Antibody Fv variants against a Eubacteriales acylphosphatase

Target acylphosphatase: MSKQIFTVRAHVIISGKVQDVYYRAKAREQALTLKLSGWIKNMPDGRVEGIFEGGREGVDKMIDWCRQGPARAVVTGLEIKWEEPLGDFSGFMISPTRA

Starting Fv: VH: EVQLVQSGAEVKKPGSSVKVSCKASGGIFEKYIFSWVRQAPGQGLEWMGGILLLLETTNYAQKFQGRVTITADESTSTAYMELSSLRSEDTAVYYCARRRITSTKRNESWGQGTLVTVSS VL: NFMLTQPHSVSESPGKTVTISCTRSSGSIGSNFMYWYQQRPGSAPTTVIYVTDKRASGVPDRFSGSIDSSSNSASLTISGLKTEDEADYYCQSRGDSPLSRVFGGGTKLTVL

Folding the sequences together gives this model.
């Protein structure tokens, strides 16, 4: 069976006290453990945006992790949009914070 | 439809450099992967490199490493490819292409191509 | 670190079906999504198939894409061939490094 048949993609927006609490760094560690590709970035409005692409079970576990976040985070909301997987990324990357 | 407009054709001497521009309209510039692909006369498509500003990632095909520089200027929505130490075998049409990373709707847009001729 | 190999040319009569193959040299064909491009003389390539088997906007349903793990290849199939289908066709897959792309050598389709 081709891995492509079982690949899913979640595009998430995470709200709360989620910046400057190591959220992106810990998310990358979790994503790599779950064998997911994609990226995560801070938004100018204080939220965190991410894309997780990989096996359904791994993506579901990643979303569950995102609801909690790292110890210093306070997650108050999570928006999920399921998208067509495109295979754009190898590995999981942190987008640098921009001005 | 998104358009990519490339700079005009150029005739260059061996040993010189060329810089091709690719101006994009529409969309959030940093959320596109820009690729540079060339095609020598009668030959196939050859990937040279790409850039994605969102991730501050630039990468080049090994064949061009050391001779190619890809940059982007978000304020003018323009991507650039510069190829140095030109040789006659660098004569080709140079294309830019753009693919959105956050949408499933449109796959890719291509510029019209820029012919670069390297001759003595 | 792999190559995609296509036949140099294929030909077939109008109304018939043609299959253009794209064979991956190492690693599994299913590891990355496959893309197919059509290029007419003097024009930039246009997407025909994306993510292995989906038709790009405006592409007739007589175009289809597939993969076959036993031969480690992807295929572009064009049924009901029309003279307007005469073009060069390229397969493409994401490479092993960030943003990298691997193109097949291209196939000239002639509709006789």

The site centred on the target's loop from E83 to S90 and a neighbouring strand surface bearing W39, K41, E49 and M93. The heavy chain (HC) laid aliphatic side chains against W39 and F89, with salt bridges to K41, E49, D88 and R98 around them. The light chain (LC) met the loop and Q4, near the N terminus.

Binder residues carry HC or LC and are numbered sequentially along each chain, not by an antibody scheme; unprefixed residues belong to the target. All structures and binding changes came from a model's prediction and rating of each interface, not from measurement. Each candidate was compared with its parent, the best design up to that point.

1. LC P98T, in CDR-L3, came out ahead in the prediction. The proline had only grazed S90, whereas threonine packed against F89 and hydrogen-bonded to the S90 backbone. HC L52 also gained contact with F89. Threonine probably suited this spot because it offers both a hydroxyl for the backbone and a methyl for the ring. This candidate became the parent.

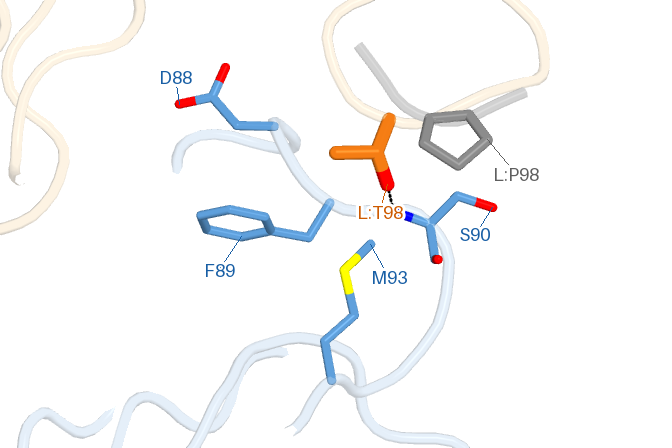
LC P98T beside F89 and S90, with the old side chain gray, the new one orange and target residues blue. The close-ups each come from a single predicted structure, whose polar contacts are dashed; only those that persist from model to model count as bonds in the text.

2. HC K31V, in CDR-H1, was a poorer predicted binder. Lysine had formed a salt bridge with E49, while valine made no lasting contact, and HC L52 lost its packing against F89. A short, nonpolar side chain apparently could neither reach nor pair with the carboxylate. The parent was kept.

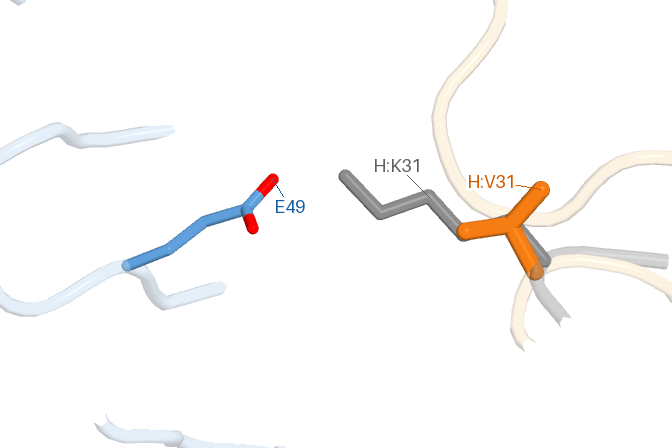
HC K31V next to target E49.

3. HC L54T, HC T102S and HC S103N together were far inferior by the score and were dropped. HC L54 had packed against W39 and K41 and made a backbone hydrogen bond to S95; the other two residues had only brushed the target. The candidate could not be placed reliably, so its contacts were unknown. Loss of the leucine's packing was a plausible cause, though not an isolated one.

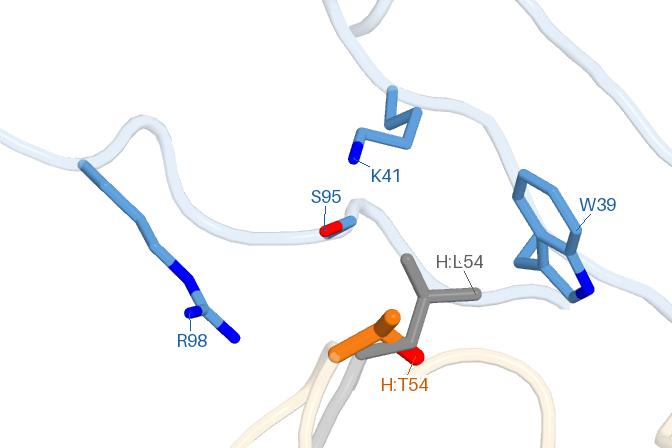
HC L54T overlaid on the parent's pose, near W39, K41 and S95.

4. HC L54G with HC I101N was predicted to impair binding severely. Both original residues had lain against W39, and HC I101 had also packed with F89 and made a backbone hydrogen bond to R9. No dependable binding mode emerged. Removing one nonpolar side chain and making the other polar probably left the aromatic patch poorly covered. The parent stayed.

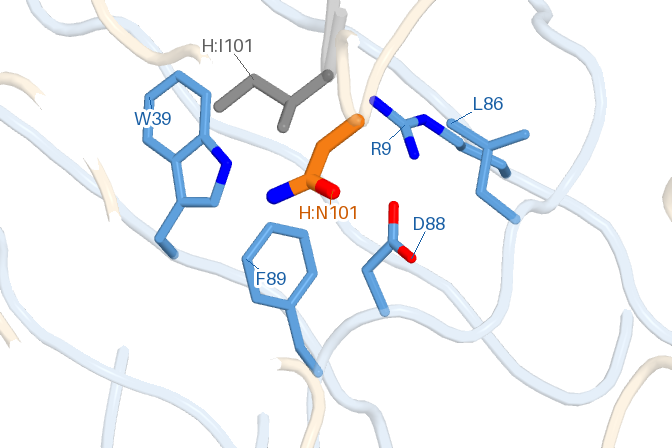
HC I101N on the parent's pose, among R9, W39 and F89.

5. HC L53M, HC L54I and LC F33Y came out behind in the prediction and were not retained. HC M53 lost the backbone hydrogen bond to R98. HC I54 still packed against W39 and K41, but its backbone bond went to K41 instead of S95. LC Y33 kept the phenylalanine's contacts except T7. Packing against F89 by HC L55 and HC I101, and against P96 by HC E56, also disappeared, suggesting that even conservative substitutions could shift how the HC sat.

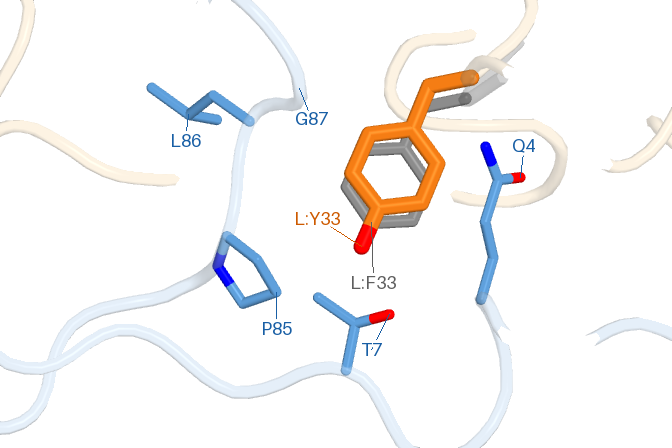
LC F33Y with Q4, T7, P85, L86 and G87.

6. HC K31H, HC I33K and HC T104N gave a poorer predicted binder. HC K33 turned packing against D88 into a salt bridge, but HC H31 no longer held E49 and HC N104 let go of E83. HC I101 gained D88 and lost W39, while HC L52 lost F89 and LC T52 its bond to Q4. The new charge pair seemingly could not offset these losses, and the parent stood.

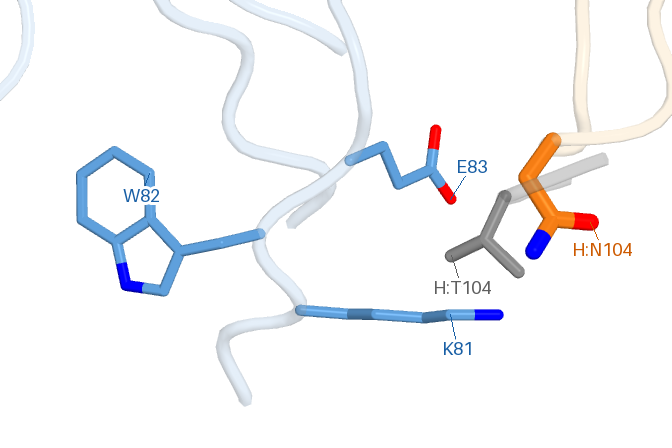
HC T104N near K81, W82 and E83.

7. LC V51I, in CDR-L2, was about level with the parent by the score. Valine had made only glancing contact with P85 and L86, and the larger isoleucine packed against E84 and L86. The contacts did not explain why this brought no predicted gain. The substitution was not carried forward.

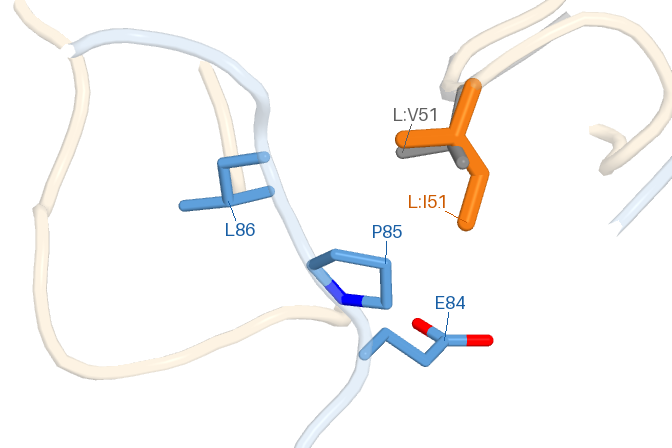
LC V51I alongside E84, P85 and L86.

8. HC E56L, HC R99H and LC T98V were inferior by the score and were set aside. HC L56 kept P96 and added packing against R98, but HC H99 reduced the D88 salt bridge to a hydrogen bond. LC V98 still met F89 but, lacking a hydroxyl, lost the bond to the S90 backbone. HC I33, HC L52 and HC L55 lost D88, F89 and W39, respectively. The weakened hold on the loop may have outweighed the added packing.

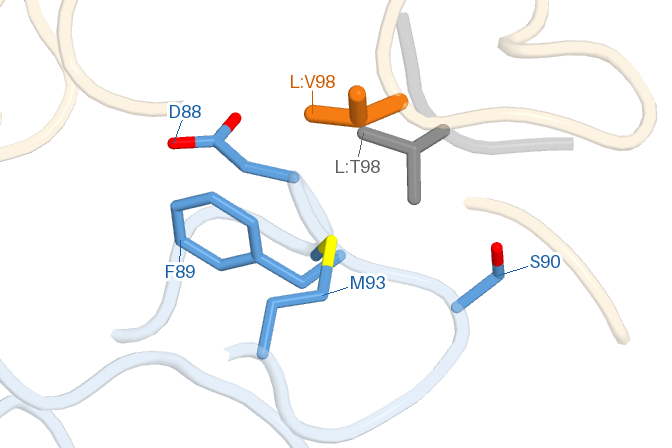
LC T98V facing D88, F89, S90 and M93.

9. With HC K31T, HC L54Y and LC G30Y, the candidate fell far behind in the prediction. In the parent, these positions had supplied the E49 salt bridge, packing against W39 and K41, and backbone hydrogen bonds to S95 and Q4. The modelled placement was too uncertain to interpret. Threonine may have been too short for E49, or either tyrosine too bulky. None was kept.

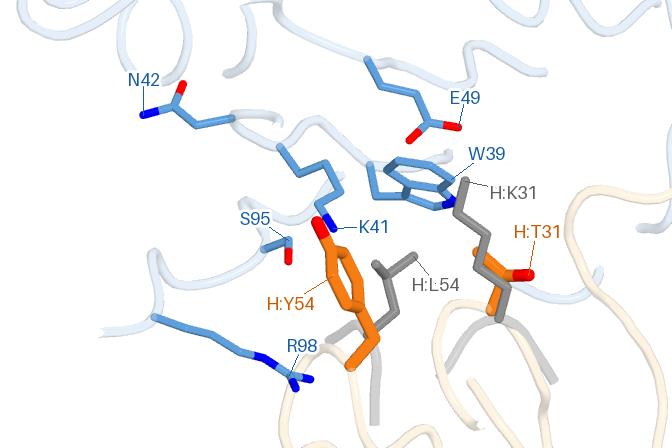
HC L54Y and HC K31T superposed on the parent's pose, with W39, K41, E49 and S95.

10. HC K31Y with HC E56V was predicted to improve binding. Tyrosine replaced the salt bridge to E49 with a hydrogen bond and packing, suggesting that reaching E49 mattered more than carrying a positive charge. HC V56 kept the P96 contact and added one with R98. Neither substitution was tested alone, and both passed into the new parent.

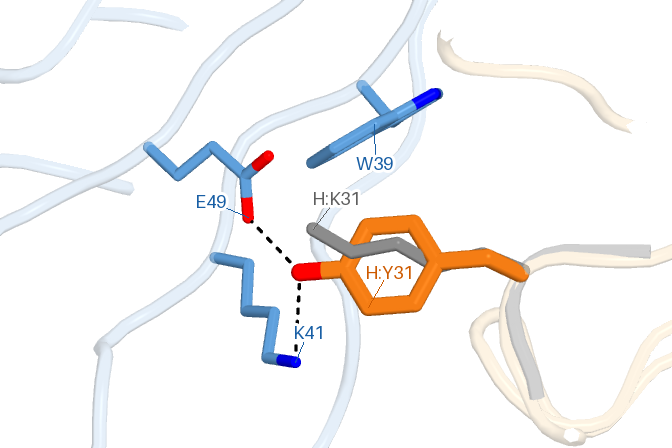
HC K31Y beside W39, K41 and E49.

11. LC T52D, LC K54R and LC S97G made a poorer predicted binder, leaving the parent unchanged. LC D52 bonded to S2 instead of Q4. LC R54 turned a marginal E84 contact into a salt bridge and packed against Q4, while LC G97, like the serine, only skimmed S90. LC D53 gained a bond to Q4, but LC N32 lost its own and HC T104 lost E83. With gains and losses mixed, the contacts gave no clear explanation.

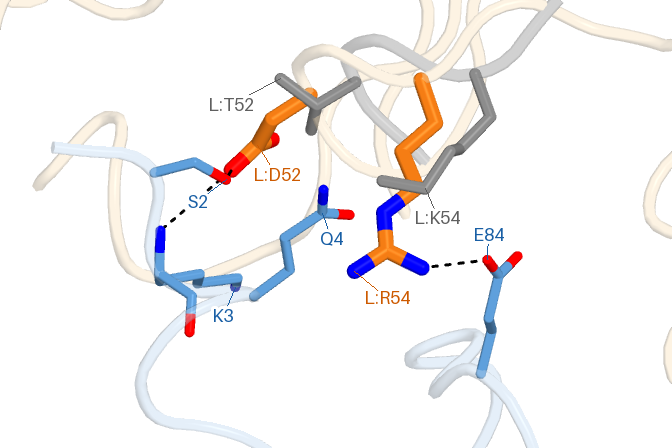
LC T52D and LC K54R with S2, K3, Q4 and E84.

12. HC V56E, HC R106L and LC G30T were superior by the score, and all three were carried forward. LC T30 made a backbone hydrogen bond to Q4, which glycine had hardly touched in this parent. The restored HC E56 kept P96 but lost R98, and HC L106 largely withdrew from L86. Meanwhile LC Y50 packed against L86, and a backbone bond from HC S103 to E83 replaced packing by HC T104. The benefit may have come from these rearrangements, but could not be assigned to one substitution.

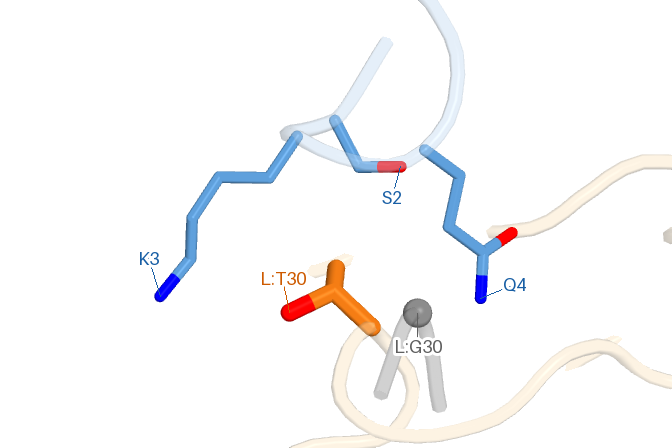
LC G30T near S2, K3 and Q4.

13. HC L54N with HC R100W was a much poorer predicted binder and was discarded. The leucine had covered W39 and K41, whereas the arginine had scarcely met L86. No trustworthy complex was obtained. A polar amide probably suited W39 badly, although the bulky tryptophan could also have disturbed CDR-H3.

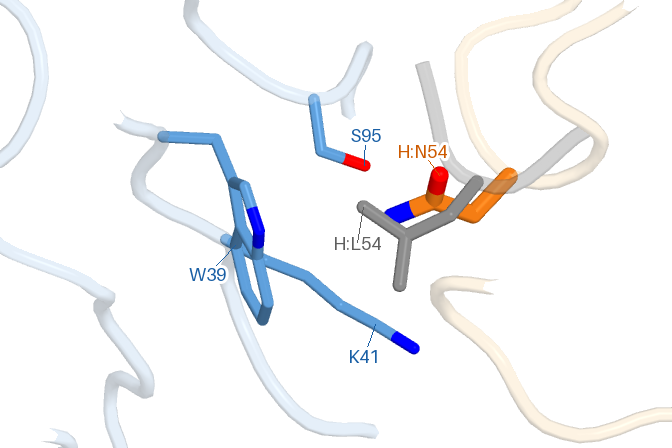
HC L54N placed on the parent's pose, by W39, K41 and S95.

14. HC Y31T, LC R94K and LC L99H came out far behind in the prediction. HC Y31 had hydrogen-bonded to K41 and E49, LC R94 had bonded to the G87 backbone while lying against D88 and S90, and LC L99 had paired backbone to backbone with D88. Without a reliable pose, it was unclear which of these mattered most. Keeping a positive charge at LC 94 was not enough in this combination, and the parent remained.

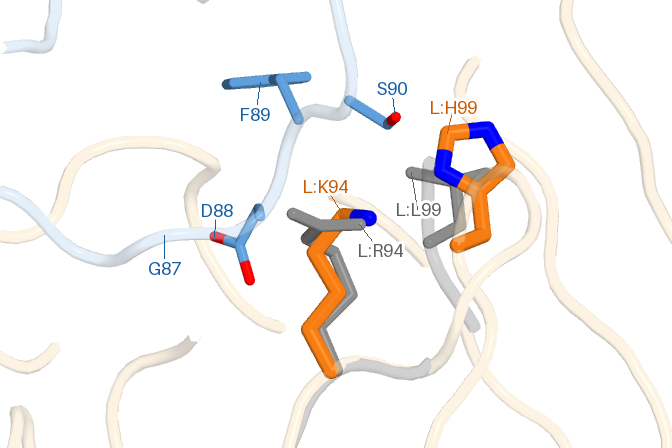
LC R94K and LC L99H on the parent's pose, along G87 to S90.

15. HC T104F with LC R94E was predicted to impair binding greatly and was not adopted. The threonine had only fringed W82, E83 and E84, while the arginine had held the loop at G87. The candidate's orientation was unresolved. A glutamate near D88 would be expected to repel it, though crowding by phenylalanine could not be excluded.

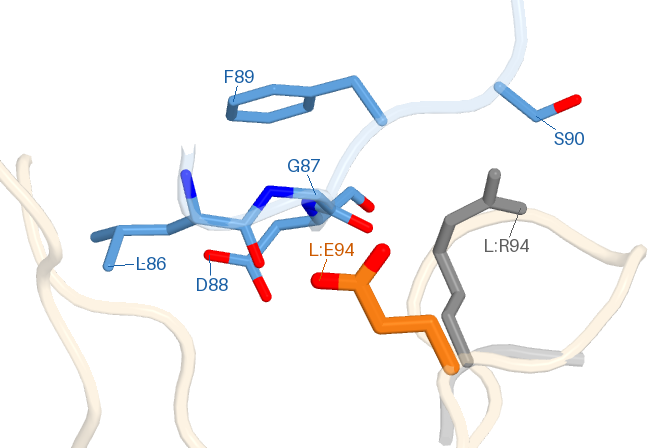
LC R94E overlaid on the parent's pose, near G87, D88 and S90.

16. LC Y35I, LC K54H and LC R94L were far inferior by the score, so the parent was retained. LC I35 lost the hydrogen bond to the L86 backbone. LC L94 packed against D88, F89 and S90 but lost the bond to G87, and LC 54 stayed marginal at E84. HC R99 picked up the L86 backbone, yet HC E30 and HC Y31 lost their bonds to K41, as did HC L54 to S95. Nonpolar packing appeared to be a poor replacement for hydrogen bonds to this loop.

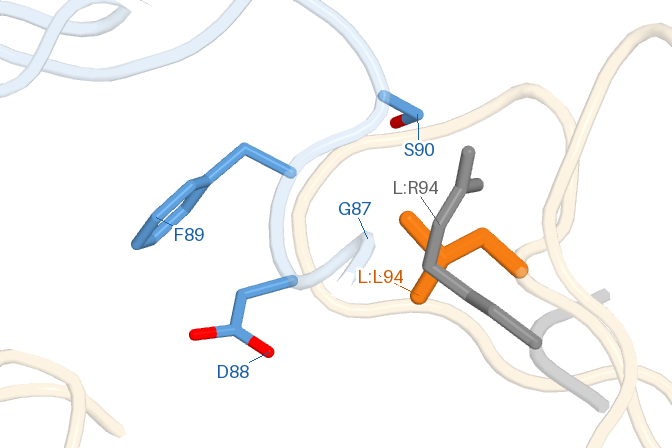
LC R94L with G87, D88, F89 and S90.

The best design was candidate 12, a far better predicted binder than the start, with a confidently modelled interface. It differed from the start by HC K31Y, HC R106L, LC G30T and LC P98T.

Final Fv: VH: EVQLVQSGAEVKKPGSSVKVSCKASGGIFEYYIFSWVRQAPGQGLEWMGGILLLLETTNYAQKFQGRVTITADESTSTAYMELSSLRSEDTAVYYCARRRITSTKLNESWGQGTLVTVSS VL: NFMLTQPHSVSESPGKTVTISCTRSSGSITSNFMYWYQQRPGSAPTTVIYVTDKRASGVPDRFSGSIDSSSNSASLTISGLKTEDEADYYCQSRGDSTLSRVFGGGTKLTVL

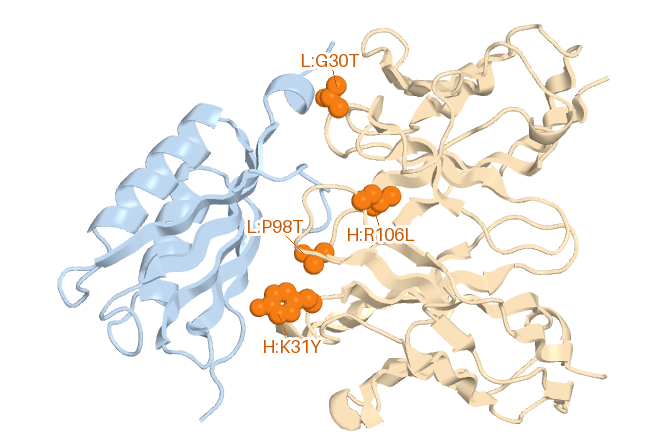
The final complex, with the target pale blue, the binder pale orange and side chains differing from the start as orange spheres.

Against this target, the predictions favored aliphatic cover for W39 and F89, supplied by HC L52, HC L54, HC L55 and HC I101. Every candidate replacing HC L54 fell behind, least with isoleucine, although each carried other substitutions. Beside that patch, they favored a side chain at HC 31 able to reach and bond with E49, such as tyrosine or lysine.

Along the loop, the predictions favored hydrogen-bond donors facing the target's backbone: LC Y35 for L86, LC R94 for G87 and LC T98 for S90, the last being the only gain traced to a single substitution. HC R99 paired with D88, while LC T30, LC N32 and LC T52 held Q4. The changes to avoid, inferred mostly from combined substitutions, were short side chains at HC 31, small, polar or aromatic ones at HC 54, replacement of LC R94, and trading the loop's hydrogen bonds for nonpolar contact.